The target was an aminotransferase class V-fold PLP-dependent enzyme from Streptococcus.

Target sequence: KRKHLITTAIEHHAVLHTMQYLEDRFGFEVTHIQPVNQVITAQQIQDALRPDTILVSVMFANNETGQLLPIKEIGKLLADHQAVFHVDAVQAIGK

Starting minibinder sequence: NNADRRRNRRAAQLIIRILNRFIRAFEEAARAGGSEEEEEEALERVEEQVADIDAEIEAILDQ

Here is the predicted structure of the unmutated complex.
């Protein structure tokens, strides 16, 4: 039985590599949330959620755009959902 | 049901372990001044290193 994962299209290469690996190895269905006008909103995450979603993985900040992702808002909407919320903070740490 | 939710949570936690291994390996190669090729090689090595985690995920998904 296939499970669903949500990430964004703007994640660090290592995260995107991992999502492809998981799809190829296990057959997970992965939704990559696309920015609209260079913004990703909690509403986009909410609209993509499914009963079989088990993981939402998003970066804390995009180094190329300087944008912070709405992690507090995403965390609130996931409080009532089974999915585990993972935040990649690597880009927020100085390079 | 609750058993399904616990299995899904466990599978997700194992996926996070795999994610963190890839992120860590990529970060280390990049910080050492690695070329794009060296960064990709680091990711490929992680694929070999996570086989036990992969097996655990498969066992959960087969339940």
């Amino acid at each position: 039985k296939r499970k669903h994962l949500i990430t964004t299209a703007i994640e660090h290469h290592a995260v995107l590599h991992t999502m492809q690996y998981l799809e190829d190895r296990f057959g997970f269905e992965v939704t990559h949330i696309q920015p609209v006008n260079q913004v990703i909103t909690a509403q986009q995450i909410q609209d993509a959620l499914r009963p079989d979603t088990i993981l939402v993985s998003v970066m804390f900040a995009n180094n190329e755009t300087g944008q912070l992702l709405p992690i507090k808002e995403i965390g609130k909407l996931l409080a009532d959902h089974q999915a585990v919320f993972h935040v990649d903070a690597v880009q927020a740490i100085g390079k | 049901n609750n058993a399904d939710r616990r299995r899904n949570r466990r599978a997700a936690q194992l996926i996070i372990r795999i994610l963190n291994r890839f992120i860590r390996a990529f970060e280390e190669a990049a910080r050492a001044g690695g070329s794009e090729e060296e960064e990709e090689e680091a990711l490929e090595r992680v694929e070999e290193q996570v086989a036990d985690i992969d097996a655990e995920i498969e066992a959960i998904l087969d339940q």

All structures and outcomes here were predicted by computation, and none was measured.

The first trial changed the binder's arginine 9 to glycine and leucine 19 to proline, and the design ranked far worse than the start. Position 9 only grazed the target either way, while Pro19 kept the leucine's contacts with target Val15 and Thr18 but lost Met19. Glycine and proline both tend to destabilize helices, so the damage probably extended to the binder's first helix itself.

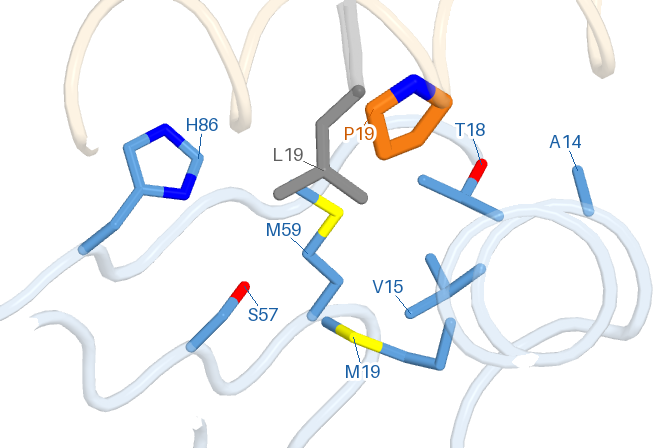
Leucine 19 to proline near target Val15, Thr18 and Met19, with the old side chain gray, the new one orange and target residues blue. In every panel, a dashed line is a polar contact in that particular model; the discussion ignores those that don't recur across predictions.

Mutating isoleucine 16 to tyrosine and aspartate 54 to valine gave a poorer predicted binder. Tyr16 added hydrogen bonds to target Ser57 and His86, but the pose shifted. On the second helix, Val54 could not reproduce the aspartate's hydrogen bond to target Tyr21 or its salt bridge to Arg25, which may have outweighed the new bonds.

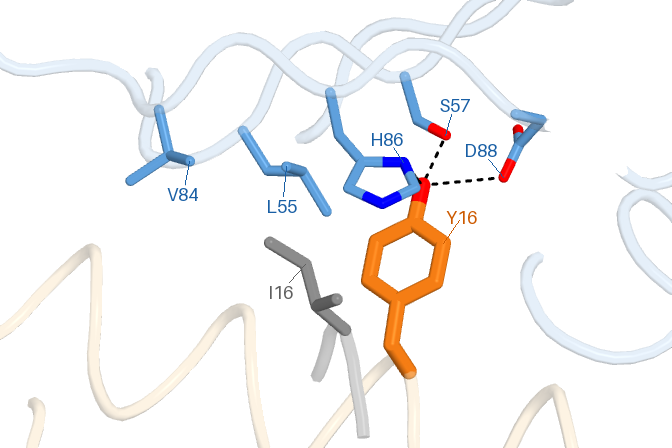
Isoleucine 16 to tyrosine, with target Leu55, Ser57 and His86.

Isoleucine 16 to threonine with leucine 19 to lysine was predicted to be harmful. The smaller Thr16 lost target Leu55 and scarcely reached His86. Lys19 exchanged contact with target Met19 for a salt bridge to Asp88, perhaps too little return for stripping water from a charged group.

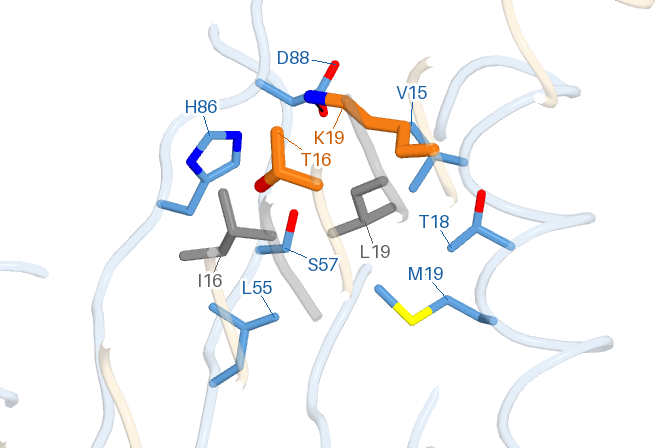
Leucine 19 to lysine and isoleucine 16 to threonine, with target Met19, Leu55, His86 and Asp88.

The next trial, phenylalanine 26 to methionine and aspartate 54 to phenylalanine, ranked worse. Binder Met26 stayed against target His12 and Ala14 but left His13. Phe54 lay against target Tyr21, Leu22 and Phe26, yet the salt bridges from binder positions 54 and 58 to target Arg25 both disappeared.

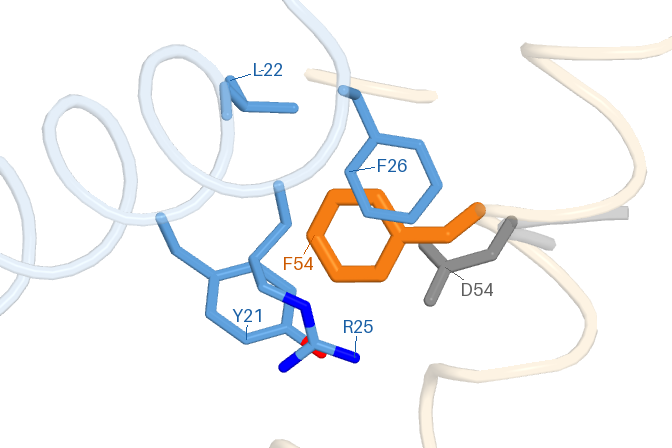
Aspartate 54 to phenylalanine, with target Tyr21, Leu22, Arg25 and Phe26.

Changing phenylalanine 26 to leucine and aspartate 54 to tyrosine was predicted to be damaging. Leu26 retained only target His12, and Tyr54 traded the aspartate's polar bonds for nonpolar contact. Binder Phe22 and Leu43 also lost contacts with the target helix, suggesting a disturbed fit along it.

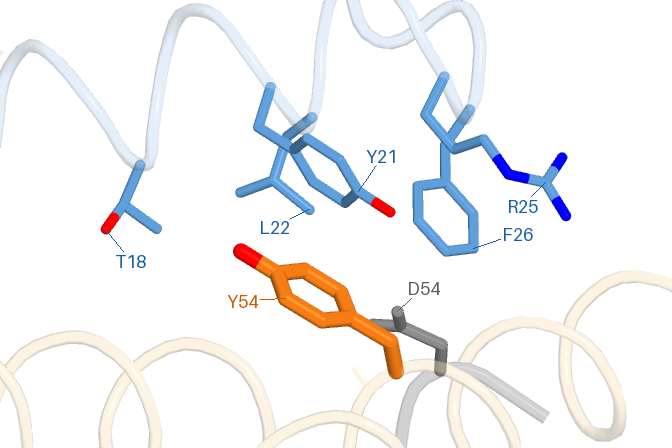
Aspartate 54 to tyrosine, with target Tyr21, Leu22, Arg25 and Phe26.

With alanine 12 to tryptophan and glutamate 40 to tyrosine, the design ranked far worse. Ala12 had nestled against target Ile54 and Val84. Trp12 reached target Leu55 while binder Ile15 and Ile16 both lost it, as though the large ring had wedged them away. Tyr40 gave up the glutamate's hydrogen bond to target His13.

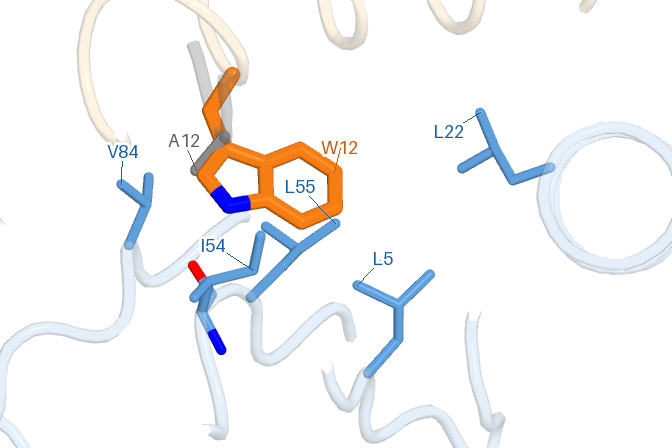
Alanine 12 to tryptophan, with target Ile54, Leu55 and Val84.

Leucine 19 to asparagine and glutamate 47 to valine were predicted to be tolerated together, leaving the running best unchanged. Asn19 lost target Val15 and Met19 but hydrogen-bonded to Thr18, and Val47 lost the bond to target His17. The new hydrogen bond, along with fresh contacts from binder Ala12, Ile15 and Ile18, may have balanced the losses.

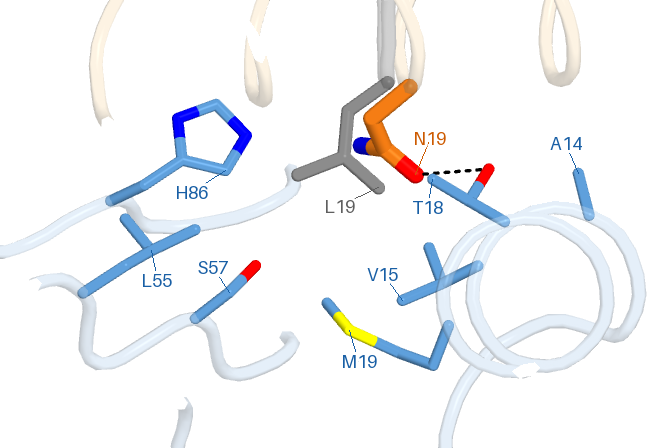
Leucine 19 to asparagine, with target Val15, Thr18 and Met19.

Valine 50 to methionine, paired with aspartate 54 to phenylalanine, made a poorer predicted binder. Val50 had brushed target Tyr21, whereas Met50 found no lasting partner. Phe54 rested on target Tyr21 and Phe26, but contact between rings again seemed a poor substitute for the aspartate's polar bonds.

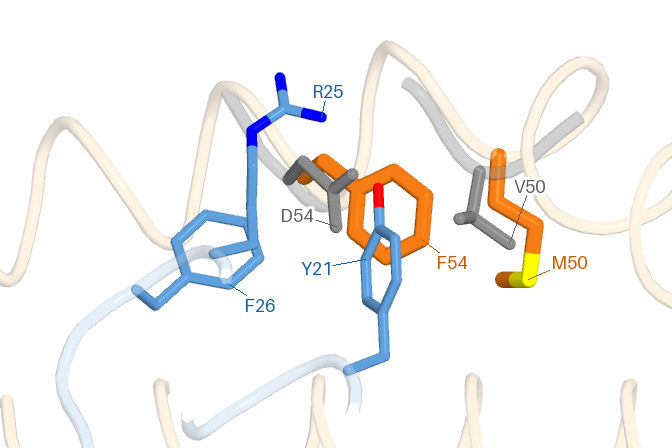
Aspartate 54 to phenylalanine and valine 50 to methionine, with target Tyr21, Arg25 and Phe26.

A trial of isoleucine 16 to histidine and leucine 61 to phenylalanine ranked worse. His16 kept target His86 but lost Leu55, a natural partner for an aliphatic side chain. Phe61 held target Phe28 while exchanging Phe26 for Lys1 and Lys3. Either loss of hydrophobic contact could have contributed.

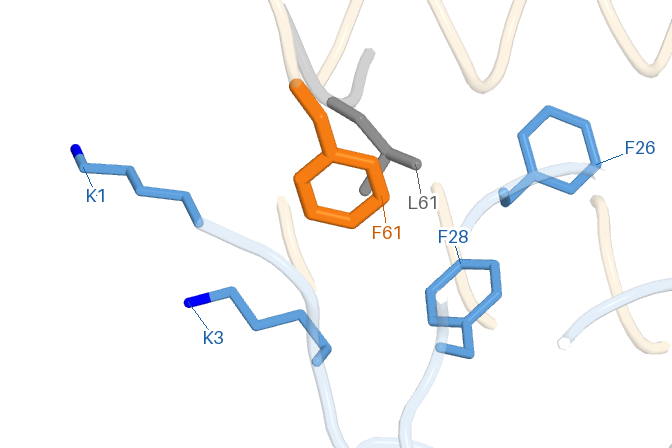
Leucine 61 to phenylalanine, with target Lys1, Lys3, Phe26 and Phe28.

Phenylalanine 22 to tryptophan with glutamate 47 to tyrosine was predicted to be harmful. Despite its size, Trp22 lost target Tyr21, keeping His17 and Thr18. Tyr47 lacked the glutamate's hydrogen bond to target His17, and the unmutated binder Asp54 lost its salt bridge to target Arg25.

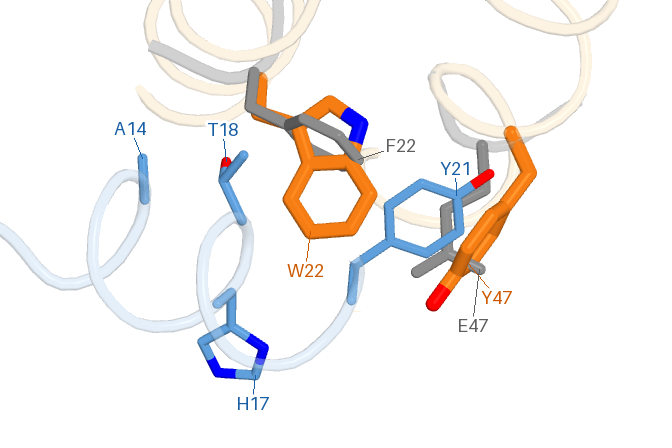
Phenylalanine 22 to tryptophan and glutamate 47 to tyrosine, with target His17, Thr18 and Tyr21.

Mutating leucine 43 to tyrosine and valine 50 to isoleucine gave a better predicted binder, and both mutations were carried forward in the new running best. Tyr43 kept target His17 and extended to Ala14, while the extra carbon of Ile50 turned a glancing contact with target Tyr21 into a close one. These second-helix residues plausibly filled spare room along the target helix, though their contributions could not be separated.

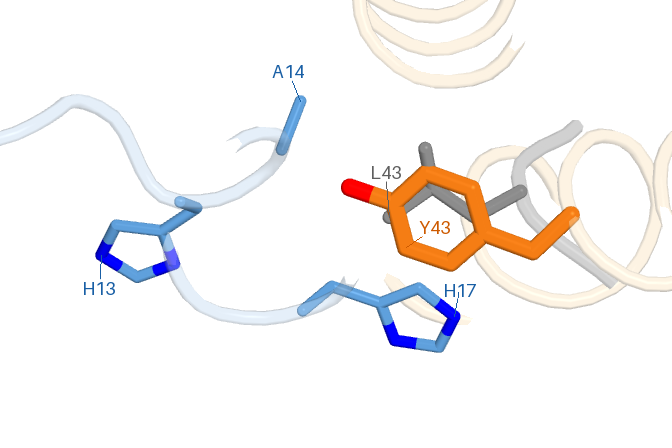
Leucine 43 to tyrosine, with target His13, Ala14 and His17.

Alanine 12 to phenylalanine and glutamate 47 to leucine together ranked far worse than the new running best. Phe12 left target Ile54 and spread over Leu55, Val84 and His86, while binder Arg7 came close to the like charge of target Lys3. Leu47 preserved contact with target Tyr21, so crowding at position 12 seemed the likelier cause.

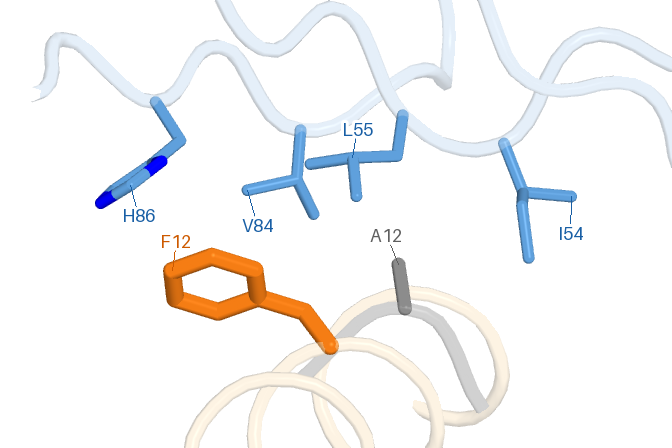
Alanine 12 to phenylalanine, with target Ile54, Leu55, Val84 and His86.

Phenylalanine 22 to histidine with glutamate 27 to asparagine was predicted to be advantageous, and both joined the running best. His22 lost target Tyr21 but still lay against His17 and Thr18, and it added a hydrogen bond to the threonine. A compact polar ring may suit these polar neighbors. Asn27 merely skimmed target Val90 and Gln91, where the glutamate had made no lasting contact, but removing its charge might also have mattered.

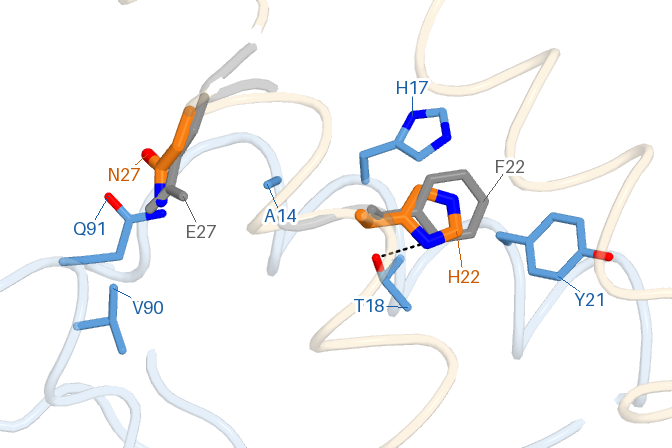
Phenylalanine 22 to histidine and glutamate 27 to asparagine, with target His17, Thr18, Val90 and Gln91.

The design with histidine 22 to glutamine and aspartate 54 to tyrosine ranked worse. Gln22 made only faint contact with target Ala14 and Thr18, without the histidine's hydrogen bond, and Tyr54 forfeited the polar bonds to target Tyr21 and Arg25. Hydrogen bonds from binder Tyr43 and Glu47 to target His13 and His17 went as well.

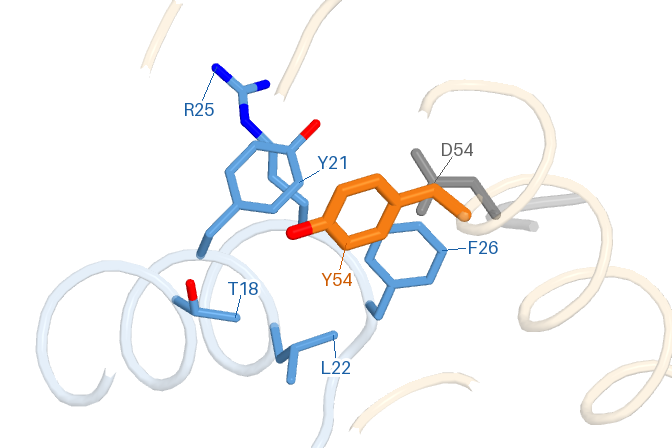
Aspartate 54 to tyrosine, with target Thr18, Tyr21, Arg25 and Phe26.

Changing phenylalanine 26 to tyrosine and glutamate 37 to alanine was predicted to be harmless, but brought no gain and was not kept. Either ring at binder position 26 touched target Ala14, and position 37 had no persistent target contact before or after.

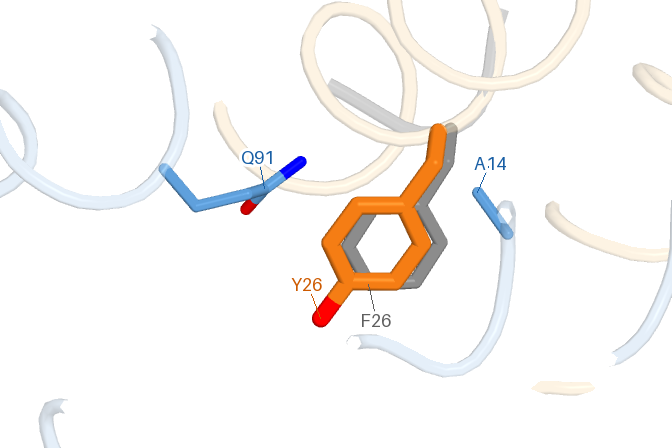
Phenylalanine 26 to tyrosine, with target Ala14 and Gln91.

Phenylalanine 26 to tyrosine, this time with alanine 29 to threonine, ranked about level with the running best, which stood. Tyr26 gained contact and a hydrogen bond with target His12, while position 29 stayed out of the interface. The added bond brought no evident benefit.

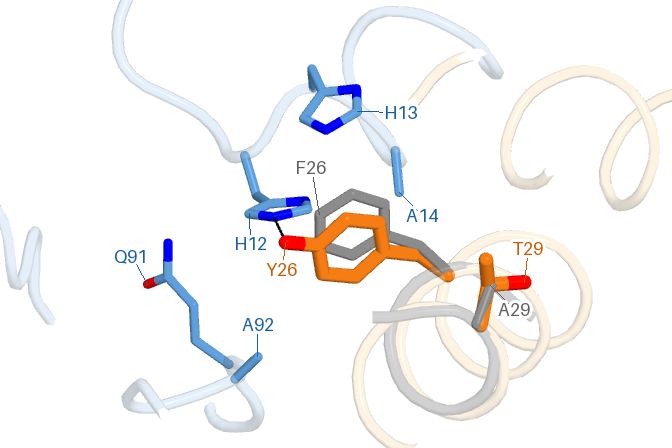
Phenylalanine 26 to tyrosine and alanine 29 to threonine, with target His12, His13 and Ala14.

Isoleucine 18 to valine and aspartate 54 to glutamate produced a far poorer predicted binder. Position 18 remained at the fringe of target Thr18 and Leu22. Glu54 kept the charge and the hydrogen bond to target Tyr21 but lost the salt bridge to Arg25, and binder Ile15 and His22 also shed contacts. Side-chain length at 54 may therefore matter as well as charge, although the valine could have shared the blame.

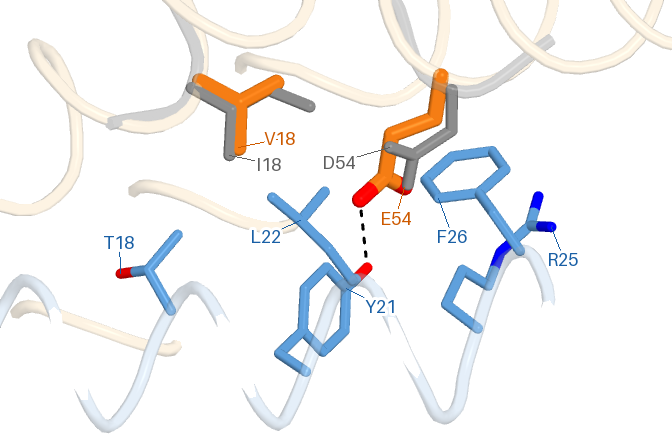
Aspartate 54 to glutamate and isoleucine 18 to valine, with target Thr18, Tyr21, Leu22 and Arg25.

Alanine 12 to lysine with tyrosine 43 to asparagine was predicted to be severely damaging. Lys12 hydrogen-bonded to the backbone of target Gln82, but binder Asn8 lost its hold on that residue and on target Ile54. Tyr43 had covered target His13, Ala14 and His17 and hydrogen-bonded to His13, whereas the short Asn43 hardly reached His17.

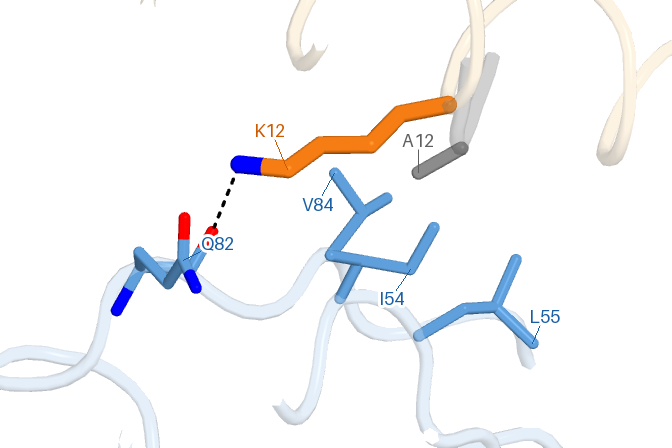
Alanine 12 to lysine, with target Ile54, Gln82 and Val84.

Mutating isoleucine 23 to valine and phenylalanine 26 to tyrosine left the ranking about the same, and neither was retained. Val23 touched target Val90 in place of Val15 and Gln91, and Tyr26 added target His12. Gains and losses elsewhere, including the loss of the bond from binder Asn20 to target His86, appeared to cancel.

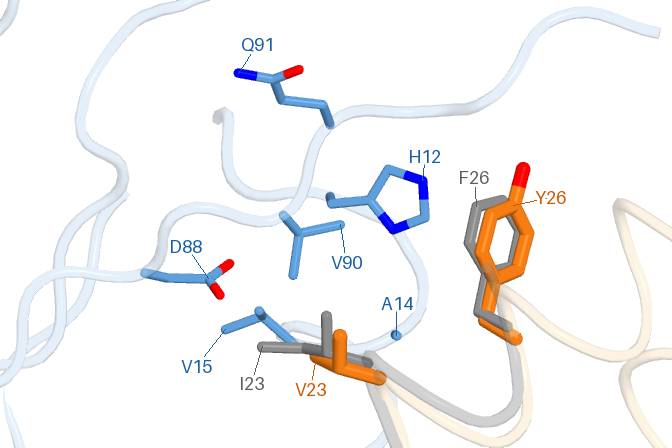
Isoleucine 23 to valine and phenylalanine 26 to tyrosine, with target His12, Val15, Val90 and Gln91.

The best design overall carried phenylalanine 22 to histidine, glutamate 27 to asparagine, leucine 43 to tyrosine and valine 50 to isoleucine. It ranked better than the start, and its interface was predicted with confidence.

Final sequence: NNADRRRNRRAAQLIIRILNRHIRAFNEAARAGGSEEEEEEAYERVEEQIADIDAEIEAILDQ

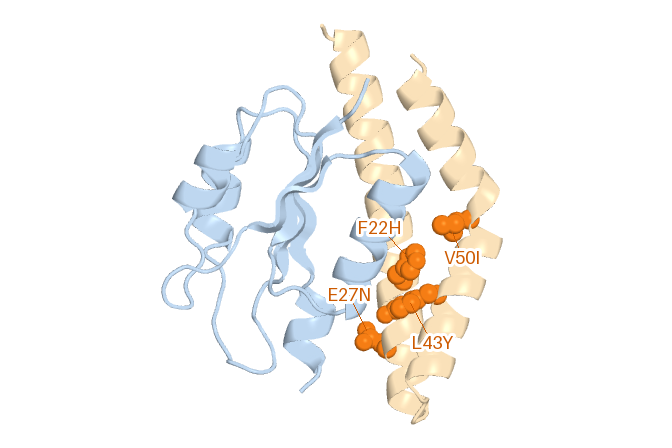
The whole final complex, with the target pale blue, the binder pale orange and side chains that differ from the start as orange spheres.

Because mutations came in pairs, the preferences at single positions remained inferences. On the binder's first helix, the predictions favored a small Ala12 against the target strand residues Leu55 and Val84, with aliphatic Ile15 and Ile16 covering the hydrophobic surface around Leu55. Binder Asn8 and Asn20 flanked this patch with hydrogen bonds to target Lys3, Gln82 and His86. Farther along, the favored design set Leu19 and Ile23 against target Val15, a small hydrogen-bonding ring at 22 against target Thr18, and a phenylalanine at 26 against target Ala14. Asparagine at 19, valine at 23 and tyrosine at 26 were tolerated in the pairings tried.

On the second helix, the predictions favored tyrosine at 43 beside target His13 and His17, together with isoleucine at 50 against target Tyr21. Binder Ile57 and Leu61 supplied nonpolar cover for target Phe26 and Phe28, while binder Asp54 and Glu58 paired with target Arg25. Aspartate appeared especially well suited to 54, since every replacement, even glutamate, lost that salt bridge and belonged to a design that ranked worse. The predictions argued against replacing it, and against bulky residues at 12, polar or aromatic substitutes at 16, and proline or lysine at 19.